# Mutating a minibinder against an HNH endonuclease

The target is an HNH endonuclease from Pseudonocardiaceae.

Target sequence: MRYDAAARQRRGLPARPRPGSPSRAAREAVLERDGWCCQRCGRALAGAAYSLQHRLPRGRAGGNAPANLVLVCGSATTPGGCHNWIEHQDRRAATREGWLVPSGIAPEDWPVRRHDDWALPGETRWAPCLPHPLQVDPESRWAA

Starting binder sequence: MKKKMSLKEFLKEFSKLLGDNGLISPELKELFKKFGKNSEVDEPVVDYMKKWIDFIEKNKNNPDFDKKAVKRQPLFHVKYFLSKIKKEKEFEKF

The predicted pose of the binder on its target:
Amino acid sequence: MRYDAAARQRRGLPARPRPGSPSRAAREAVLERDGWCCQRCGRALAGAAYSLQHRLPRGRAGGNAPANLVLVCGSATTPGGCHNWIEHQDRRAATREGWLVPSGIAPEDWPVRRHDDWALPGETRWAPCLPHPLQVDPESRWAA
Amino acid sequence: MKKKMSLKEFLKEFSKLLGDNGLISPELKELFKKFGKNSEVDEPVVDYMKKWIDFIEKNKNNPDFDKKAVKRQPLFHVKYFLSKIKKEKEFEKF
């Protein structure tokens, strides 16, 4: 279905659309980078429900760059998967572990804790790194 | 004997460690120029430098190690140290 800016104006809709979903190429790159496995729980996802988690949400201008996208099982609205856990069950821990990015911090600067290792999601690979100080400081608002 | 060093000594040694390993950003270079004054840094700040030494040694031969991806981290760590030093000095006045 083609986007029609004139039709949107006639309905009183904004003339400029919000950032969209990841392109097919971007989606495929993240799936390959993440090995078709949930990055949080390790479950194989070929043939299963999965999501590309926006670590900085679209509602806060989160984009489709690889540093902002992580493959996780399930969906935001379906209980029992990692995407639902990140969005609804424990957002404080999800933020501490890097599945969500705090306001004012770029996704490229907020590592993800995968199992016992910290890494940053890149274009083709996960790069090992140290945690952000706010992820490990016991006085942080994100502390356990 | 407490493990203390001057902020100038810390920044010089940390700058060399990071520079030898390709982890210095332009922003961090400017920060080092600005804060080369004679203040002391306590053991927790020295411990952050040791964490970077250990990280570099563990990962310098890791094929997934990507210096460009992690190059901004030293800036955030140094900024964090400086904010902690300022808060501690303000508490000691009371």
């Amino acid at each position: 279905m083609r986007y029609d800016a004139a039709a949107r104006q006639r309905r009183g809709l904004p003339a400029r659309p919000r950032p969209g979903s990841p392109s097919r190429a971007a989606r495929e790159a993240v799936l390959e980078r993440d090995g078709w496995c949930c990055q949080r729980c390790g479950r194989a996802l070929a043939g299963a429900a999965y999501s590309l988690q926006h670590r900085l949400p679209r509602g806060r201008a989160g984009g489709n760059a690889p540093a902002n996208l992580v493959l996780v099982c399930g969906s935001a609205t379906t209980p029992g998967g990692c995407h639902n856990w990140i969005e609804h069950q424990d957002r404080r821990a999800a933020t501490r572990e890097g599945w969500l990015v705090p306001s004012g911090i770029a996704p490229e600067d907020w590592p993800v804790r995968r199992h016992d290792d910290w890494a940053l999601p890149g274009e083709t690979r996960w790069a090992p790194c140290l945690p952000h100080p706010l992820q490990v400081d016991p006085e942080s608002r994100w502390a356990a | 004997m407490k493990k203390k060093m001057s902020l100038k000594e810390f920044l010089k040694e940390f700058s060399k460690l990071l520079g030898d390993n390709g982890l210095i950003s332009p922003e961090l270079k400017e920060l080092f120029k600005k804060f080369g004054k004679n203040s002391e840094v306590d053991e927790p700040v020295v411990d952050y430098m040791k964490k970077w030494i250990d990280f570099i040694e563990k990962n310098k031969n890791n094929p997934d190690f990507d210096k460009k991806a992690v190059k901004r981290q030293p800036l955030f760590h140094v900024k964090y140290f400086l904010s902690k030093i300022k808060k501690e000095k303000e508490f000691e006045k009371f």

Every structure and change in binding described here is computed, not measured.

## 1. W52Y + I56L + F65Y

In the binder's helix 3, Trp52 rests against target Leu130 and Ile56 has no lasting target contact, while the loop residue Phe65 grazes target Pro128. With these mutations, the binder's predicted hold tightens, and this mutant becomes the parent sequence.

Tyr52 still covers Leu130, and Leu56 and Tyr65 add no contacts. Elsewhere, binder Lys58 gains a salt bridge to target Asp117, and binder Phe76 reaches target His132 and Pro133. The helices may seat better, though no single mutation can be credited.

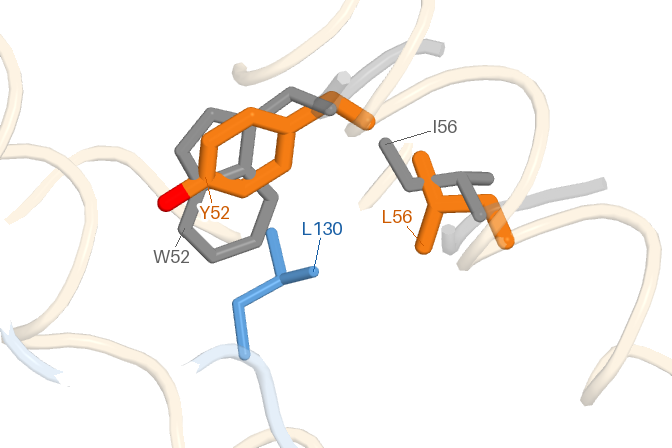
W52Y and I56L near target Leu130, with old side chains gray, new ones orange and target residues blue. These views use one predicted model apiece and draw its polar contacts as dashes; the description keeps to bonds found in a majority of the models.

## 2. K51Y + H77V

Binder Lys51 brushes target Leu130. His77, in helix 4, lies against target Leu130 and Pro133 and hydrogen-bonds to the backbone of Pro131. So mutated, the binder is predicted to bind far less readily.

Tyr51 finds target Val136, but Val77 keeps only Pro133 and the binder shifts. Valine's side chain cannot hydrogen-bond, so a positioning anchor has probably been lost.

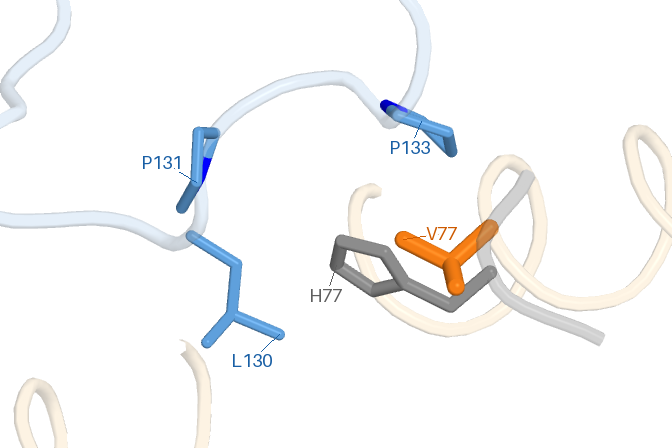
H77V with target Leu130, Pro131 and Pro133.

## 3. Y48L + F55G + K60S

In helix 3, binder Phe55 spans target Pro128, Cys129 and Leu130, and Tyr48 skims target Pro133. The loop residue Lys60 has no steady partner. Through these mutations, predicted affinity falls steeply.

No reliable bound arrangement emerges, so new contacts cannot be assigned. Glycine is a plausible cause, since it removes a broad nonpolar surface and tends to destabilize helices.

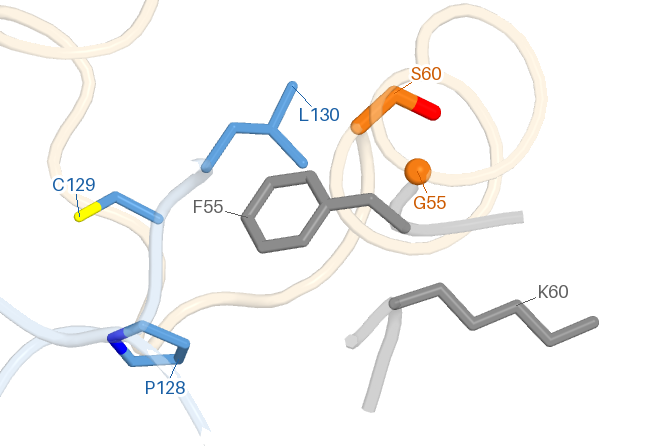
F55G and K60S with target Pro128, Cys129 and Leu130.

## 4. V46K + A69I + K71R

Binder Ala69, in helix 4, lightly touches target Glu108, Leu120 and Ala127, while Val46 and Lys71 do not engage the target. One would expect this mutant to bind much more weakly than the parent sequence.

Ile69 presses on target Leu120, but binder Val70 loses target Cys129. Lys46 and Arg71 add no contacts. The branched isoleucine may prop this part of the helix away from the surface.

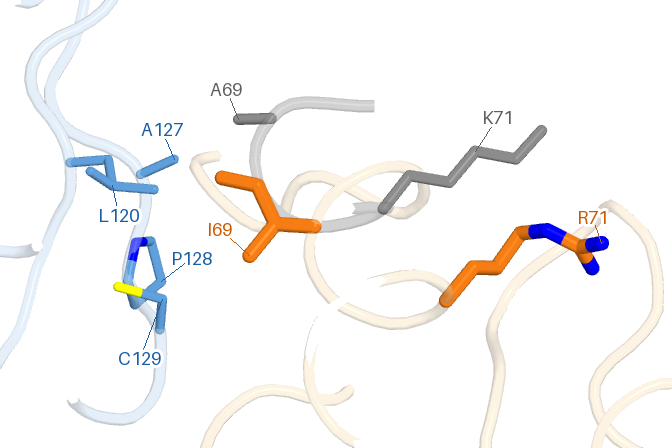
A69I and K71R with target Leu120, Ala127, Pro128 and Cys129, the old binder superimposed on the new pose.

## 5. A69M + R72H + H77A

Along binder helix 4, Ala69 sits near target Leu120, Arg72 forms a salt bridge with target Asp109, and His77 bonds to the target backbone at Pro131. Introducing these mutations brings a large decline in predicted binding.

Met69 meets Leu120 and Ala127, but both polar links vanish, as does the bridge from binder Lys58. Histidine is shorter than arginine and mostly uncharged, and alanine has no polar side chain. The added packing apparently cannot compensate.

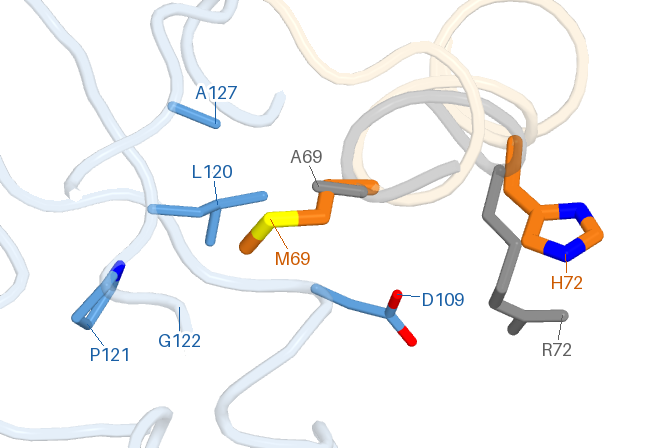
A69M and R72H with target Asp109, Leu120, Pro121, Gly122 and Ala127.

## 6. D47L + F76I

Binder Phe76, in helix 4, lies against target Asp109, His132 and Pro133, whereas Asp47 makes no lasting contact. The pair counts as about neutral for predicted binding and is not kept.

Ile76 retains the same partners, suggesting that this site needs nonpolar bulk but no aromatic ring. Binder Tyr80 also reaches target Leu134, without evident benefit.

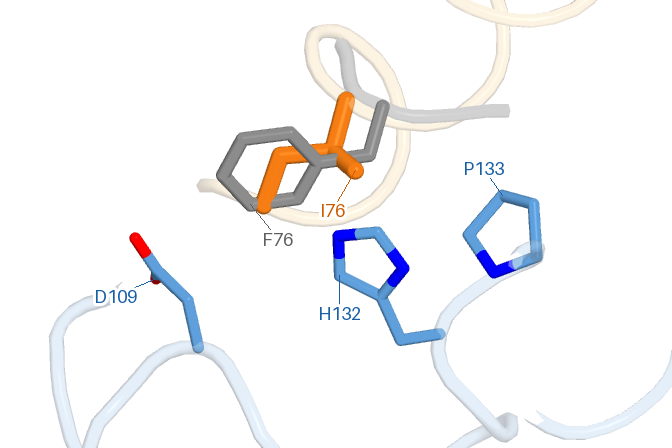
F76I with target Asp109, His132 and Pro133.

## 7. L7I + K79Q

Neither binder Leu7, in helix 1, nor Lys79, in helix 4, steadily touches the target. With these mutations, the modelled hold loosens.

The contacts are unchanged and do not explain the loss.

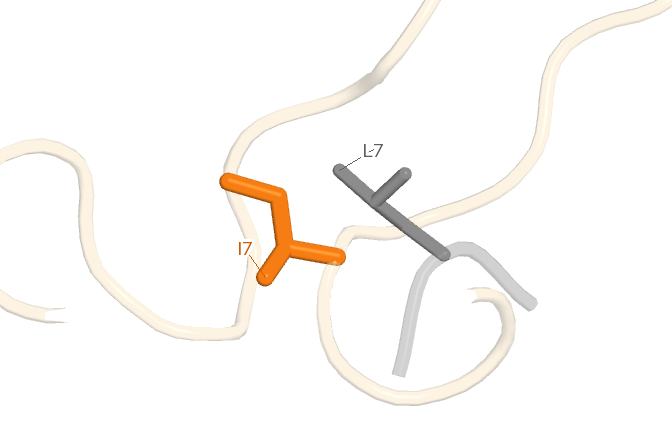
L7I, with no target residue close enough to draw.

## 8. Y48L + F76I

Binder Tyr48 only skims target Pro133, while Phe76 covers target Asp109, His132 and Pro133. Carrying both mutations, the binder is predicted to bind more readily, and it becomes the parent sequence.

Leu48 has no steady target contact, Ile76 keeps its partners, and binder Tyr80 gains target Leu134. That gain also appears in neutral mutant 6, so it hardly explains the improvement. The comparison points toward Y48L, but D47L in that mutant prevents a clean attribution.

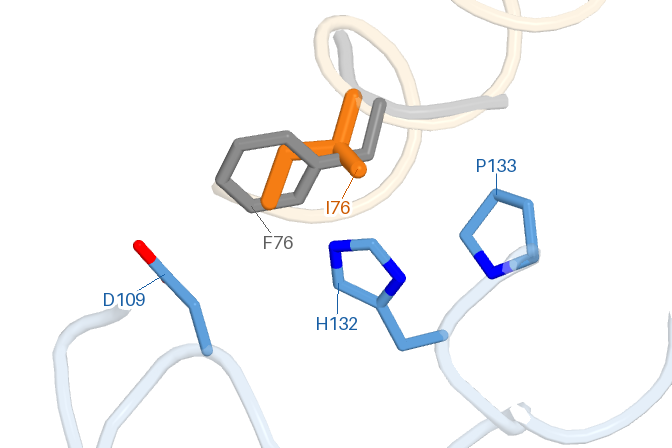
F76I beside target Asp109, His132 and Pro133.

## 9. L28A + A69I

Binder Leu28, in helix 2, is outside the interface, and Ala69 grazes target Leu120 and Ala127. Through this pair of mutations, computed affinity drops sharply.

Ile69 settles against both residues, but binder Lys58 loses target Asp117 and binder Asn59 loses target Pro128. Extra bulk may displace the end of helix 3, and shortening Leu28 may weaken the fold.

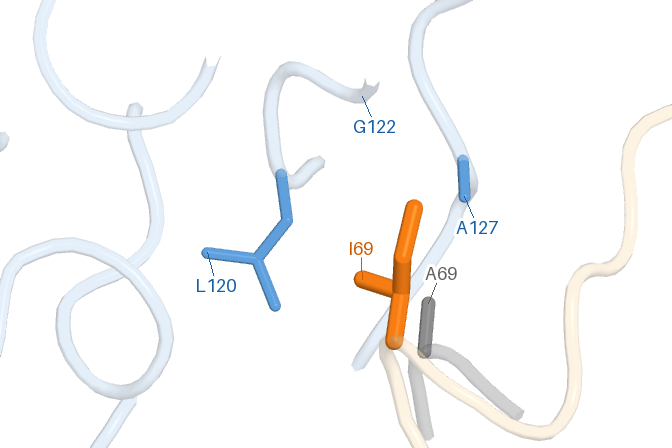
A69I with target Leu120, Gly122 and Ala127.

## 10. L7I + F14L

Binder Leu7 and Phe14 lie in helix 1, without lasting target contacts. This mutant is expected to bind more weakly than the parent sequence.

No contact change accounts for this. It shares L7I with mutant 7, so a β-branched residue may suit this helix poorly, although the mutation is never tested alone.

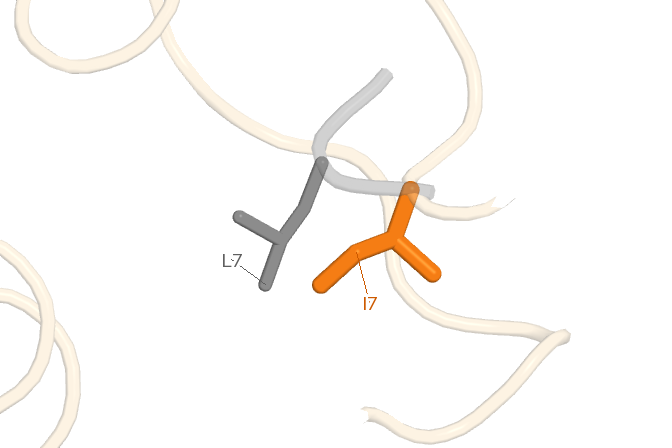
L7I, with no target residue within drawing range.

## 11. F55G + A69I

Binder Phe55 covers target Pro128 through Leu130, and Ala69 brushes target Leu120 and Ala127. Introduce both mutations and predicted binding declines greatly.

Gly55 scarcely reaches Leu130, while Ile69 leans on Leu120 and Ala127. Binder Leu48, Leu56 and Tyr65 find new contacts, but Lys58 and Asn59 lose theirs and His77 leaves target Leu130. Removing bulk at one site and adding it at another probably spoils the fit.

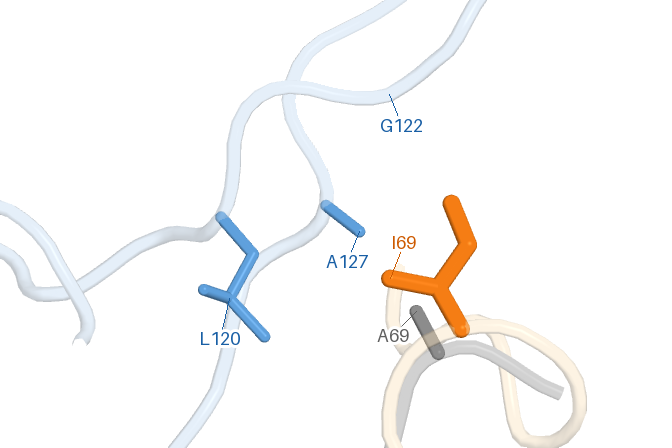
A69I beside target Leu120, Gly122 and Ala127.

## 12. K16Q + F55G

Binder Lys16, in helix 1, has no target partner, while the Phe55 ring lies across target Pro128, Cys129 and Leu130. The pair counts as a loss for predicted binding.

Binder Leu56 now meets Leu130, and Leu48 meets target Val136 and Asp137. However, binder Lys58 loses its salt bridge, and Asn59 and Gln73 lose packing. Neighboring leucines seem a poor substitute for the ring.

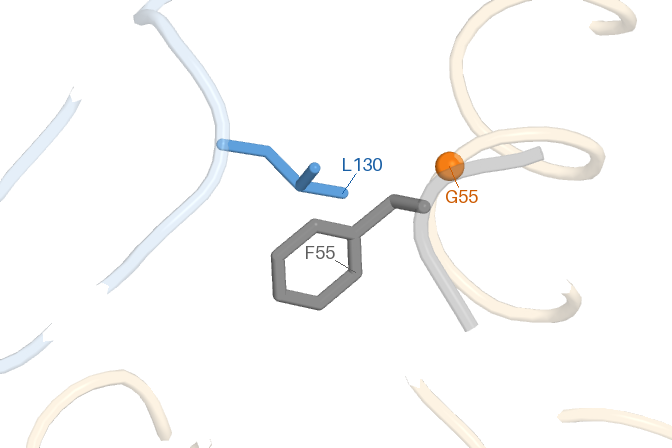
F55G with target Leu130, the old binder superimposed on the new pose.

## 13. K2A + F55G

Binder Lys2, near the amino terminus, does not engage the target, whereas Phe55 covers target Pro128 through Leu130. With these mutations, the predicted hold loosens greatly.

The same leucines make substitute contacts, and binder Lys58 and Asn59 again let go. A loss recurring alongside different mutations implicates F55G, although the contacts do not clearly explain its varying size.

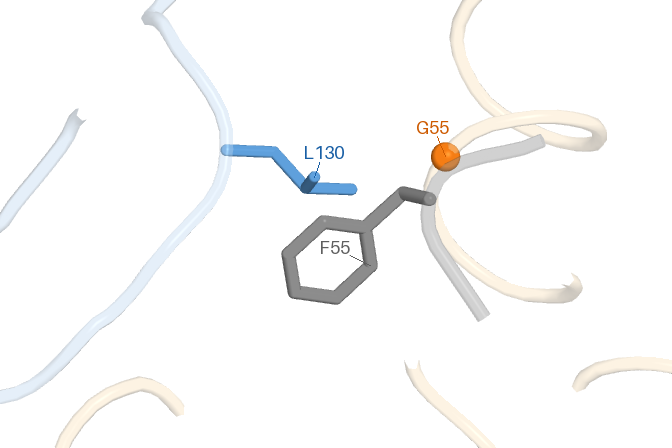
F55G near target Leu130, with the old binder overlaid on the new pose.

## 14. F32K + D42S + E43D

Binder Phe32, in helix 2, and the loop residues Asp42 and Glu43 lack steady target contacts. So altered, the binder is predicted to bind much less readily.

The new residues also stay off the target, yet binder Lys58 and Asn59 lose their partners while Asp64, Arg72 and Gln73 gain packing. Replacing an aromatic side chain with a charged one may disturb the fold supporting the interface.

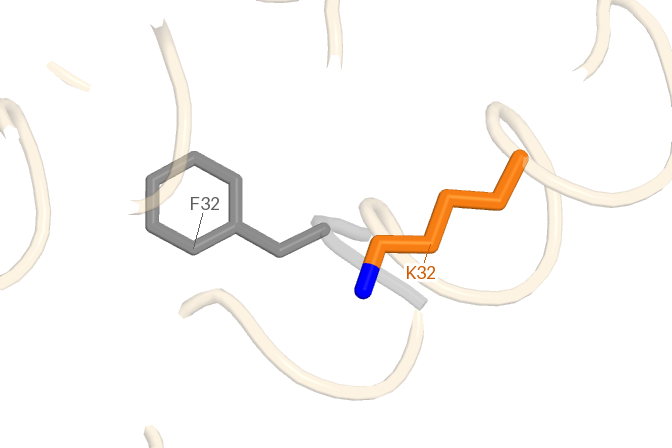
F32K, with the old binder overlaid on the new pose and no target residue close enough to draw.

## 15. L18A + A69I

Binder Leu18, in helix 1, has no target partner, and Ala69 just reaches target Leu120 and Ala127. Through these mutations, modelled affinity falls a long way.

Ile69 rests on both residues, and binder Asp66 forms a salt bridge with target Arg125, but the bridge to target Asp117 breaks. Crowding at position 69 is again plausible, as is lost internal packing around position 18.

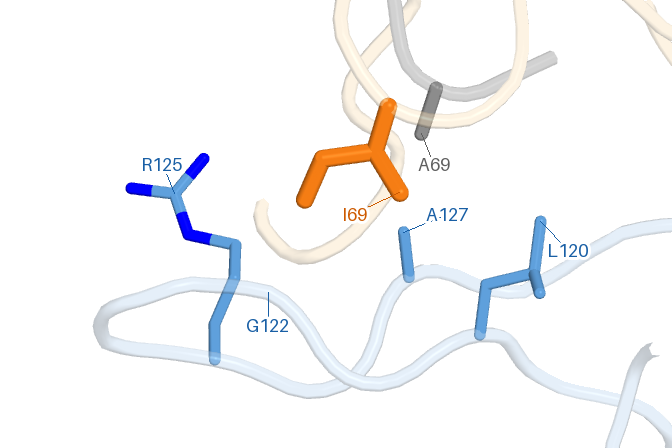
A69I with target Leu120, Gly122, Arg125 and Ala127.

## 16. F55Y + P63Q

Binder Phe55 spans target Pro128 through Leu130, and the loop residue Pro63 makes a backbone hydrogen bond to target Arg125. One would expect weaker binding than for the parent sequence.

Tyr55 preserves the packing and adds a hydrogen bond to the Pro128 backbone, while Gln63 loses Arg125. Proline's rigidity may position the loop, or burying the new hydroxyl may cost more than its bond returns.

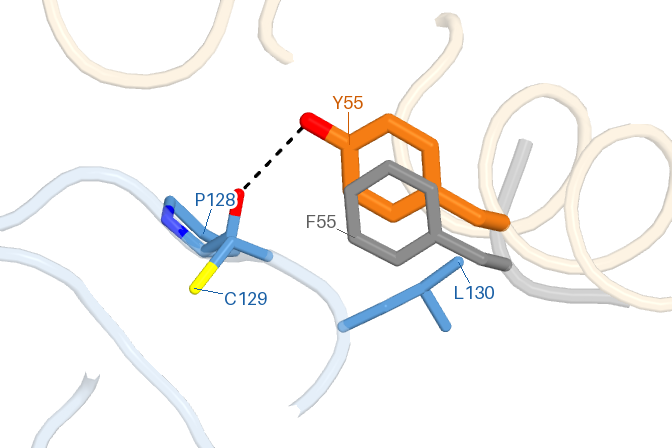
F55Y with target Pro128, Cys129 and Leu130.

## What the target asks of a binder

The best predicted design is mutant 8, which carries Y48L + W52Y + I56L + F65Y + F76I relative to the start.

Final binder sequence: MKKKMSLKEFLKEFSKLLGDNGLISPELKELFKKFGKNSEVDEPVVDLMKKYIDFLEKNKNNPDYDKKAVKRQPLIHVKYFLSKIKKEKEFEKF

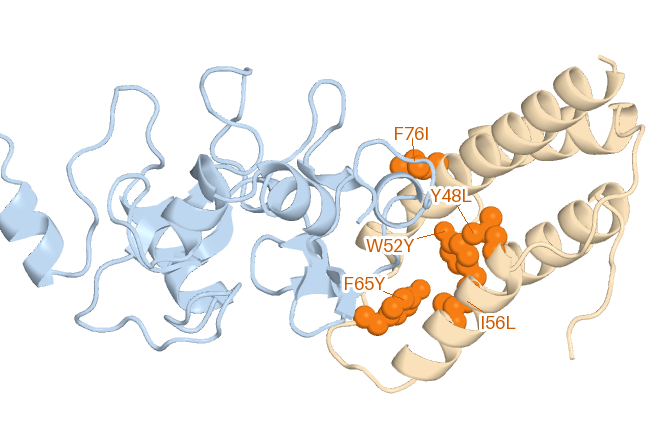
The final complex, with the target pale blue, the binder pale orange and side chains that differ from the start as orange spheres.

The predictions favor nonpolar cover for the target's proline-rich stretch from Pro128 to Leu134, supplied by binder helices 3 and 4. Binder Phe55 lies over Pro128 through Leu130, supported by Tyr52, Asn59 and Val70. At binder position 76, either isoleucine or phenylalanine fits against target His132 and Pro133.

Polar links surround this packing. Binder Gln73 and His77 hydrogen-bond to the target backbone, Tyr80 to target Asp137, and the Pro63 backbone to target Arg125. Positive binder side chains answer the target's acids: Lys58 pairs with Asp117, Arg72 with Asp109, and Lys84 with Asp137 and Glu139.

Although every mutation is tested in combination, the predictions disfavor glycine at binder position 55, bulky replacements for Ala69, and loss of the polar links at 63, 72 and 77. They also favor keeping the hydrophobic residues of helices 1 and 2, which make no steady target contact but may hold the binding helices in place.